# Designing a minibinder against a Lichenibacterium transcriptional regulator

The target was a transcriptional regulator from Lichenibacterium, possibly a single domain of it.

Target sequence: MTPVQVRMARAALDMTAEELSKEAGLSPEDVAQLERGGQEGIASARLRTTFEGAGIAFLDADGVRYDPRLTMAKTVPLEEMNSYNDE

Starting binder: SEKELRMRQIQFQVLNDMFDAYDDFEKYKLSPEEAIKNFNKKLEKYKKVLSKKSIKEIKKLFEKLVYSKGSEDFESSLEELVDYIKNGIN

The predicted pose of the binder on its target:
Amino acid sequence: MTPVQVRMARAALDMTAEELSKEAGLSPEDVAQLERGGQEGIASARLRTTFEGAGIAFLDADGVRYDPRLTMAKTVPLEEMNSYNDE
Amino acid sequence: SEKELRMRQIQFQVLNDMFDAYDDFEKYKLSPEEAIKNFNKKLEKYKKVLSKKSIKEIKKLFEKLVYSKGSEDFESSLEELVDYIKNGIN
């Protein structure tokens, strides 16, 4: 995920840097650094996960695709999930 | 399908819990053993929605990630764990 792809993805979602930092659980400095050429690591992986959960797909080295149909409801509490198979 | 949507929601929740646990590891300068214990405790709520095999593998990969801190293996360890949660859990 390149800095250009980060800027393209945020633009595609029509989010401010502040909204993105809140959604990703990152500081505004982390978001700004990743948009300018930040290093790989936890912050980068967290931000990529946030974008993918919002419907972004990262294409090779330099493209993004936005499909809002892939947006996930990641906020459903586990206690409300009805599952019988945990073994 | 509804099952696929539920699994994807579980995947994102596990990923966020993993990211939070690793952030706490660094922020509070925890020992590797304490960081692993804290993450394993977070995984208890997933025992009702994930197989024992999946839980065991996530624990193993997080342990690998914690012990890779500051090494050239860190990025590959992180990628391996993230990929497993996205594609390997059931």

All structures, and all gains, losses and neutral effects described here, were computed rather than measured.

## 1. Variant I10V

I10V left predicted binding essentially unchanged. In the binder's first helix, I10 rested against target M81, and valine kept that contact despite being one carbon smaller. The starting design remained the running best.

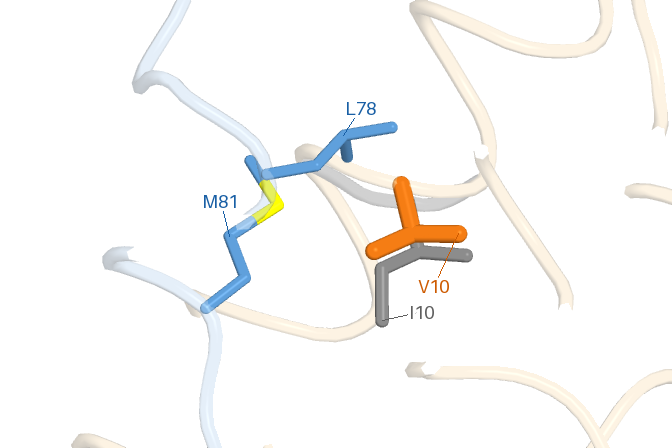
I10V near target L78 and M81, with the old side chain in gray, the new one in orange and target residues in blue. Throughout, dashed lines are the polar contacts of just the one model drawn; the discussion ignores those that don't recur across predictions.

## 2. Variant L15V

L15V was expected to hurt and was not kept. Both leucine and valine at this helix 1 position packed against target T49, so the contacts alone did not explain the decline. Valine's shorter reach or lower helix propensity may have mattered.

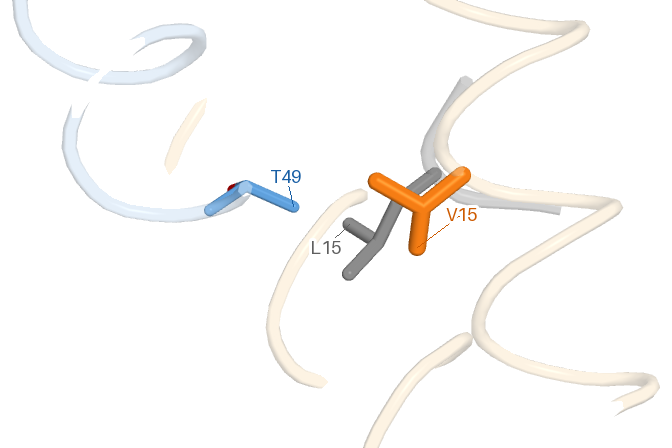
L15V beside target T49.

## 3. Variant L78F

L78F gave a much poorer predicted binder. Binder L78, in helix 4, had lain against target G41, I42 and A45, whereas the variant could not be placed reliably. Small residues such as glycine and alanine let helices approach closely, perhaps leaving no room for a rigid ring.

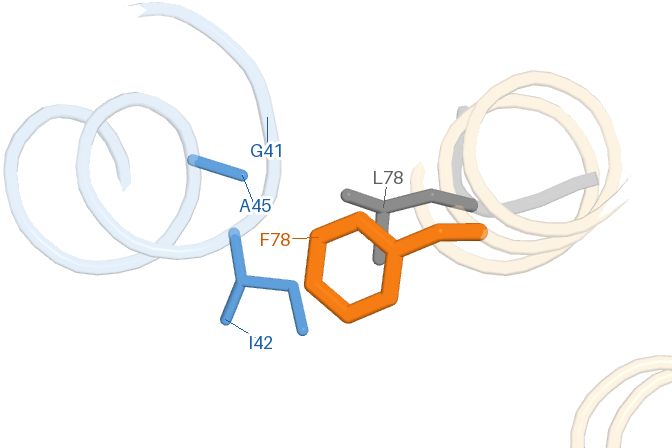
L78F with target G41, I42 and A45.

## 4. Variant L15Y, F74Y

Together, L15Y and F74Y were expected to hurt. Binder Y15 still met target T49, while Y74, in helix 4, replaced packing against target I42 with a hydrogen bond to its backbone. Elsewhere, binder F12 lost target T49, and binder E75 lost its hydrogen bond to the target G41 backbone. The new bond apparently did not offset these changes, though neither mutation could be blamed individually.

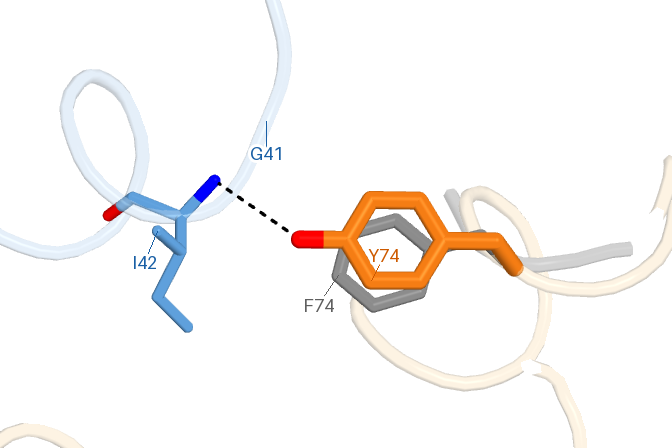
F74Y near target G41 and I42.

## 5. Variant K52E

Predicted binding was about the same with K52E. Neither side chain at this position in binder helix 3 made a lasting contact with the target, which probably explained why even a charge reversal was tolerated.

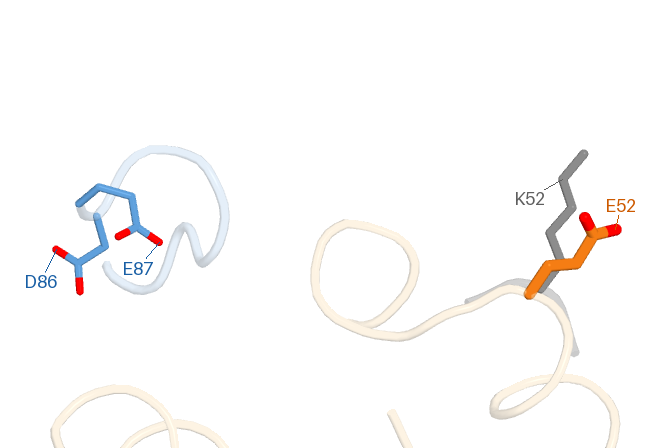
K52E shown with target D86 and E87.

## 6. Variant K86Y

The K86Y variant was a poorer predicted binder and had no dependable bound arrangement. Binder K86, in helix 4, had formed a salt bridge with target E52 while sitting near the like-charged target R48. Neutral tyrosine could make no such bridge, suggesting that the attraction had been worth more than the repulsion cost.

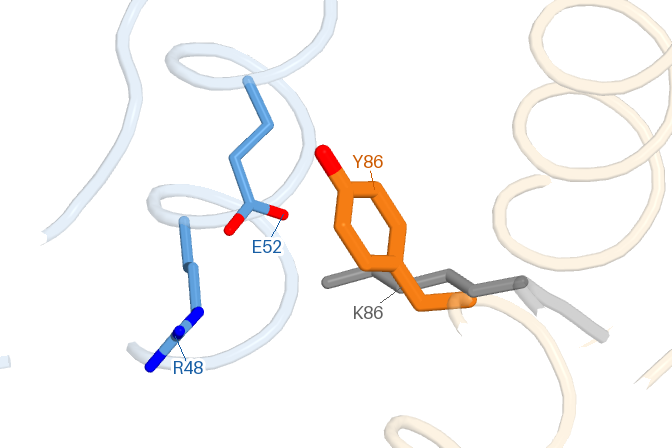
K86Y with target R48 and E52.

## 7. Variant F12Y, L78F

Combining F12Y with L78F was expected to hurt severely, and the complex became uncertain. Binder F12, in helix 1, had covered target T49, G53 and M72. Because L78F alone had already caused a large decline, this variant revealed little about tyrosine at position 12.

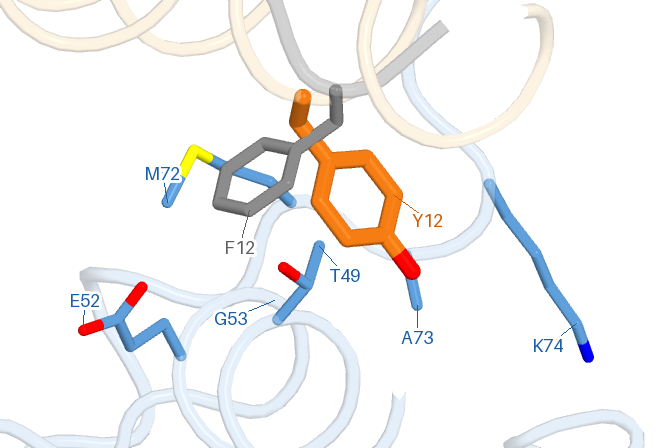
F12Y among target T49, E52, G53, M72, A73 and K74.

## 8. Variant F19D, Y22F

F19D with Y22F produced a far poorer predicted binder, with no trustworthy placement. In helix 1, binder F19 had packed against target I42, A45, R46 and T49, its backbone hydrogen-bonding to R46, and binder Y22 had touched I42. Exchanging a large ring for a small, charged aspartate seemed more disruptive than removing a hydroxyl, but the two effects were not separated.

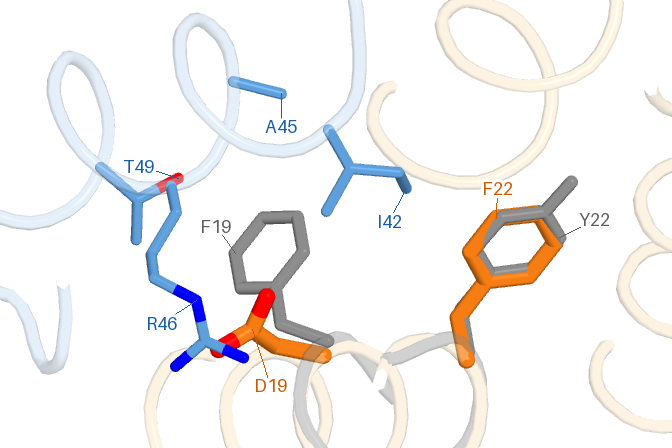
F19D and Y22F, laid onto the earlier design's pose, with target I42, A45, R46 and T49.

## 9. Variant R8M, K48R

R8M and K48R together made little predicted difference. Methionine preserved the packing of binder R8, in helix 1, against target M72, although binder F12 lost that partner. Binder position 48, in a loop, only grazed the target, at L78 and E79 before and at Y84 and N85 afterward.

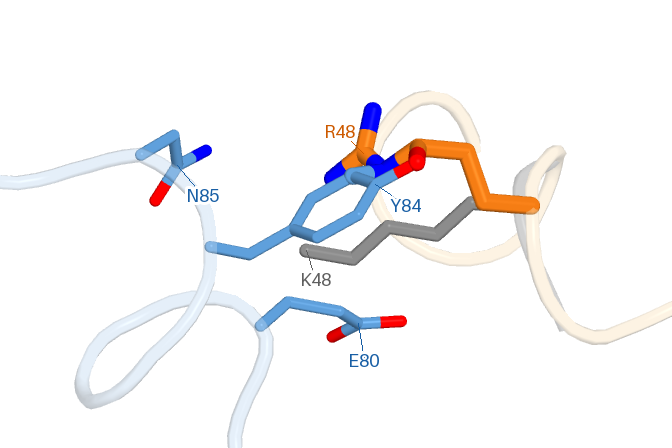
K48R near target E80, Y84 and N85, with the old binder laid onto the new pose.

## 10. Variant F74R

F74R was expected neither to help nor to hurt. Arginine gave up the packing of binder F74 against target I42 without finding a stable partner, and binder L78 lost target G41. The ring at position 74 therefore appeared dispensable.

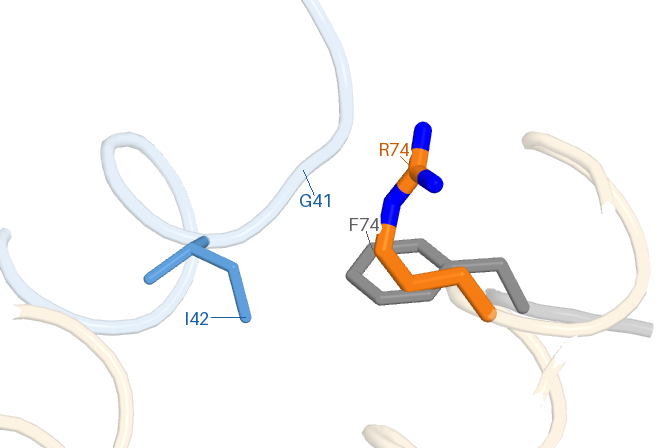
F74R beside target G41 and I42.

## 11. Variant K52R

K52R was also neutral in the predictions. Like lysine and glutamate, arginine at binder position 52 formed no persistent target contact. The starting design was still the running best.

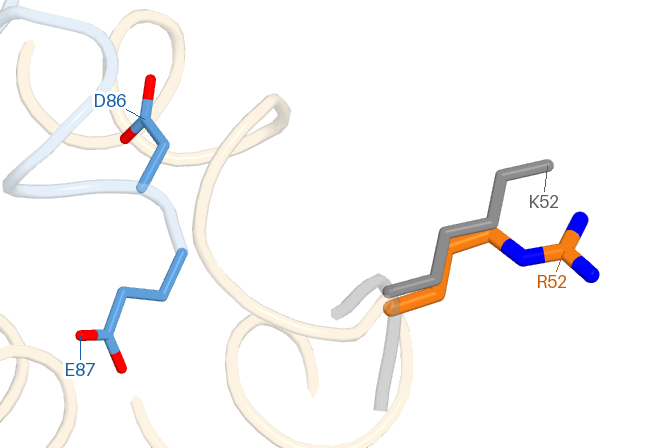
K52R shown with target D86 and E87.

## 12. Variant Q13M, E75L

Q13M with E75L yielded a better predicted binder, which became the running best. In helix 1, binder Q13 had hydrogen-bonded to the backbone of target V76; methionine instead packed against target T75 and L78. In helix 4, binder E75 had hydrogen-bonded to the target G41 backbone but lay against the similarly charged target E40. Leucine kept the E40 packing without the repulsion, while binder F19 lost its contact with target I42.

Added nonpolar packing, relief of the charge clash, or both could have outweighed the lost hydrogen bonds. Both mutations were carried forward.

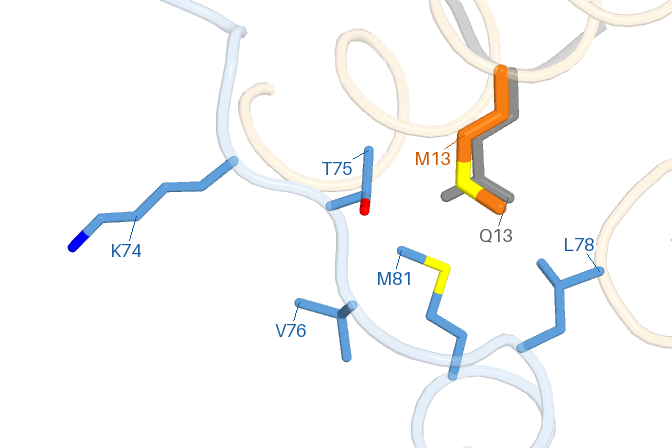
Q13M with target K74, T75, V76, L78 and M81.

## 13. Variant L78Y

Introduced into the new running best, L78Y was expected to hurt badly. Binder L78 had packed against target G41 and I42, and no convincing complex emerged with tyrosine. As with phenylalanine, the ring was probably too bulky for this site.

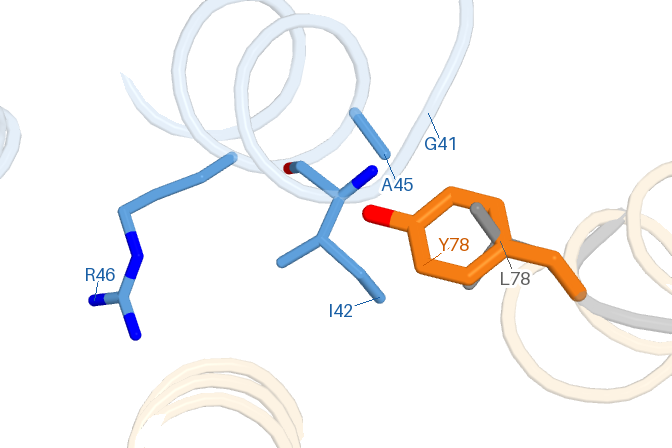
L78Y, laid onto the earlier design's pose, with target G41, I42, A45 and R46.

## 14. Variant F74T, L75N

The pair F74T and L75N left predicted binding about level and was not kept. Binder T74 no longer held target I42, and N75 merely brushed target E40 and G41. Binder D23 also lost a salt bridge with target R46. Possibly in compensation, binder F12 gained target A73 and K74, and binder M13 gained target V76. Large hydrophobic residues thus seemed optional at positions 74 and 75.

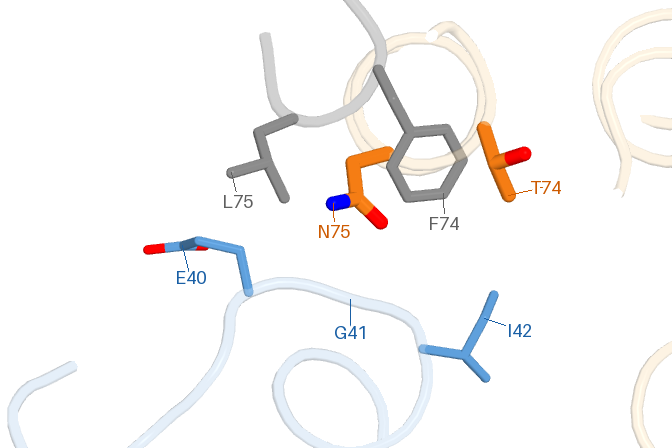
L75N and F74T near target E40, G41 and I42.

## 15. Variant F19V

A much poorer predicted binder resulted from F19V, and its position on the target was unresolved. Binder F19 had spanned target A45, R46 and T49. Valine was nonpolar too, but probably too small to cover that surface, suggesting that hydrophobicity alone was insufficient.

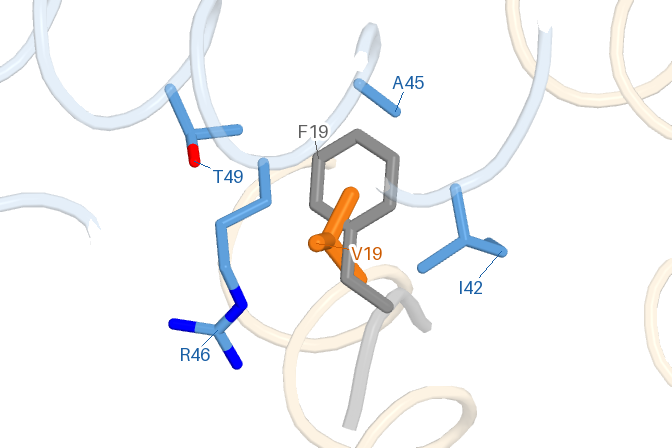
F19V with target I42, A45, R46 and T49.

## 16. Variant N16F

N16F was expected to help greatly and became the running best. Binder N16, in helix 1, had scarcely reached target R46, whereas phenylalanine packed against target T49 and T50. Lying between binder F12 and F19 on one helical face, the ring plausibly filled an underused space over the threonine methyl groups.

Other contacts shifted as well. Binder R8 gained a hydrogen bond to the target E52 backbone, and binder Q9 gained one to the target A73 backbone, along with packing on target M72. Binder R6 lost contact with target Y84.

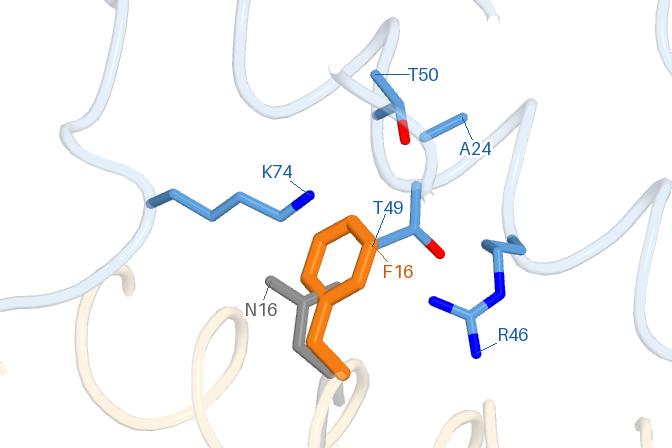
N16F among target A24, R46, T49, T50 and K74.

## 17. Variant F19Q

F19Q was expected to hurt substantially. At binder position 19, glutamine hydrogen-bonded to target T49 and the A45 backbone and still packed against R46, but it lost the ring's packing on A45 and T49. These polar bonds apparently could not replace a broad nonpolar surface, which aspartate and valine had also lacked.

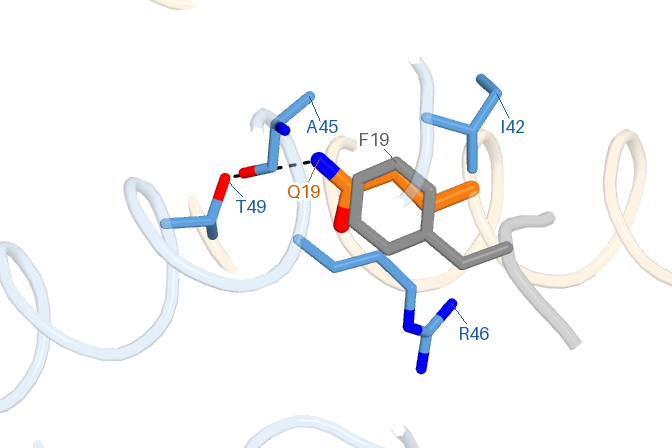
F19Q with target I42, A45, R46 and T49.

## 18. Variant F16M

With F16M, the design was a poorer predicted binder than the running best. Methionine only skimmed target E23, A24, R46, T49 and T50. Binder R6 and M13 lost packing on target M81 and V76, respectively, and binder Q9 lost its bond to the target A73 backbone. A flat ring seemed to fill this site better than either flexible methionine or small, polar asparagine.

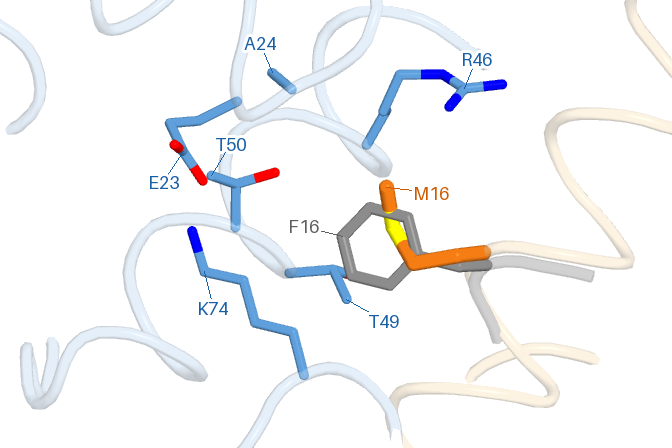
F16M among target E23, A24, R46, T49, T50 and K74.

## 19. Variant F12Y

On its own, F12Y had no appreciable predicted effect and was not kept. Tyrosine retained the packing of binder F12 against target T49, G53, M72 and K74, although binder R8 lost target L70. The added hydroxyl appeared tolerated, consistent with L78F having driven the decline when the two were paired.

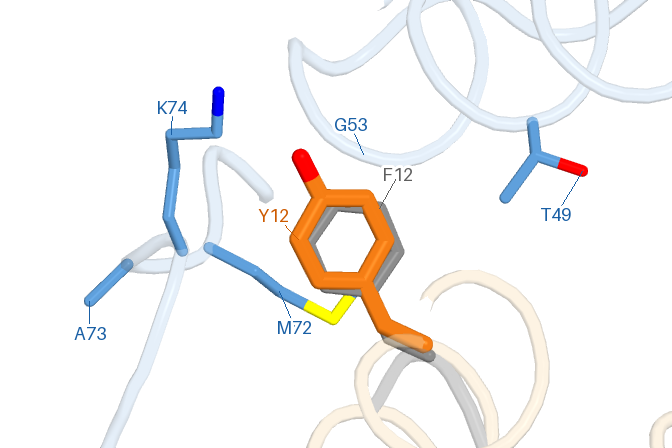
F12Y with target T49, G53, M72, A73 and K74.

## The best design and what the predictions favored

The best design overall carried Q13M, N16F and E75L. It was a far better predicted binder than the starting design, and its interface was modelled with confidence.

Final binder: SEKELRMRQIQFMVLFDMFDAYDDFEKYKLSPEEAIKNFNKKLEKYKKVLSKKSIKEIKKLFEKLVYSKGSEDFLSSLEELVDYIKNGIN

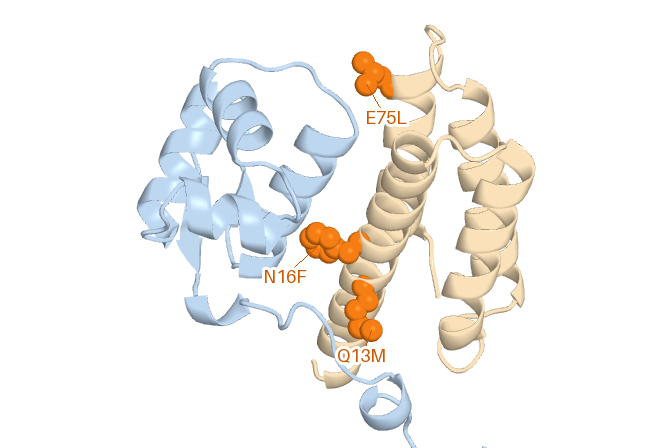
The final complex, with the target in pale blue, the binder in pale orange and side chains that differ from the start as orange spheres.

The predictions favored a row of aromatic rings along binder helix 1, gathered around target T49. Phenylalanine was preferred at positions 16 and 19, while position 12 accepted phenylalanine or tyrosine. Beside them, leucine did better than valine at 15, and M13 reached target T75, V76 and L78, although its benefit was seen only together with E75L.

In binder helix 4, the predictions favored leucine at 78, against target G41 and I42, and lysine at 86, paired with target E52. An uncharged residue at 75 plausibly suited the nearby target E40. Binder D20 and D23 formed salt bridges with target R46 but were never varied. Binder positions 10, 52 and 74 tolerated the single mutations tried.

The changes to avoid, by these predictions, were rings at binder position 78, small or polar replacements for F16 or F19, and removal of the positive charge at 86. Filling the surface around target T49 with well-fitting nonpolar side chains appeared more valuable than adding hydrogen bonds at the expense of packing.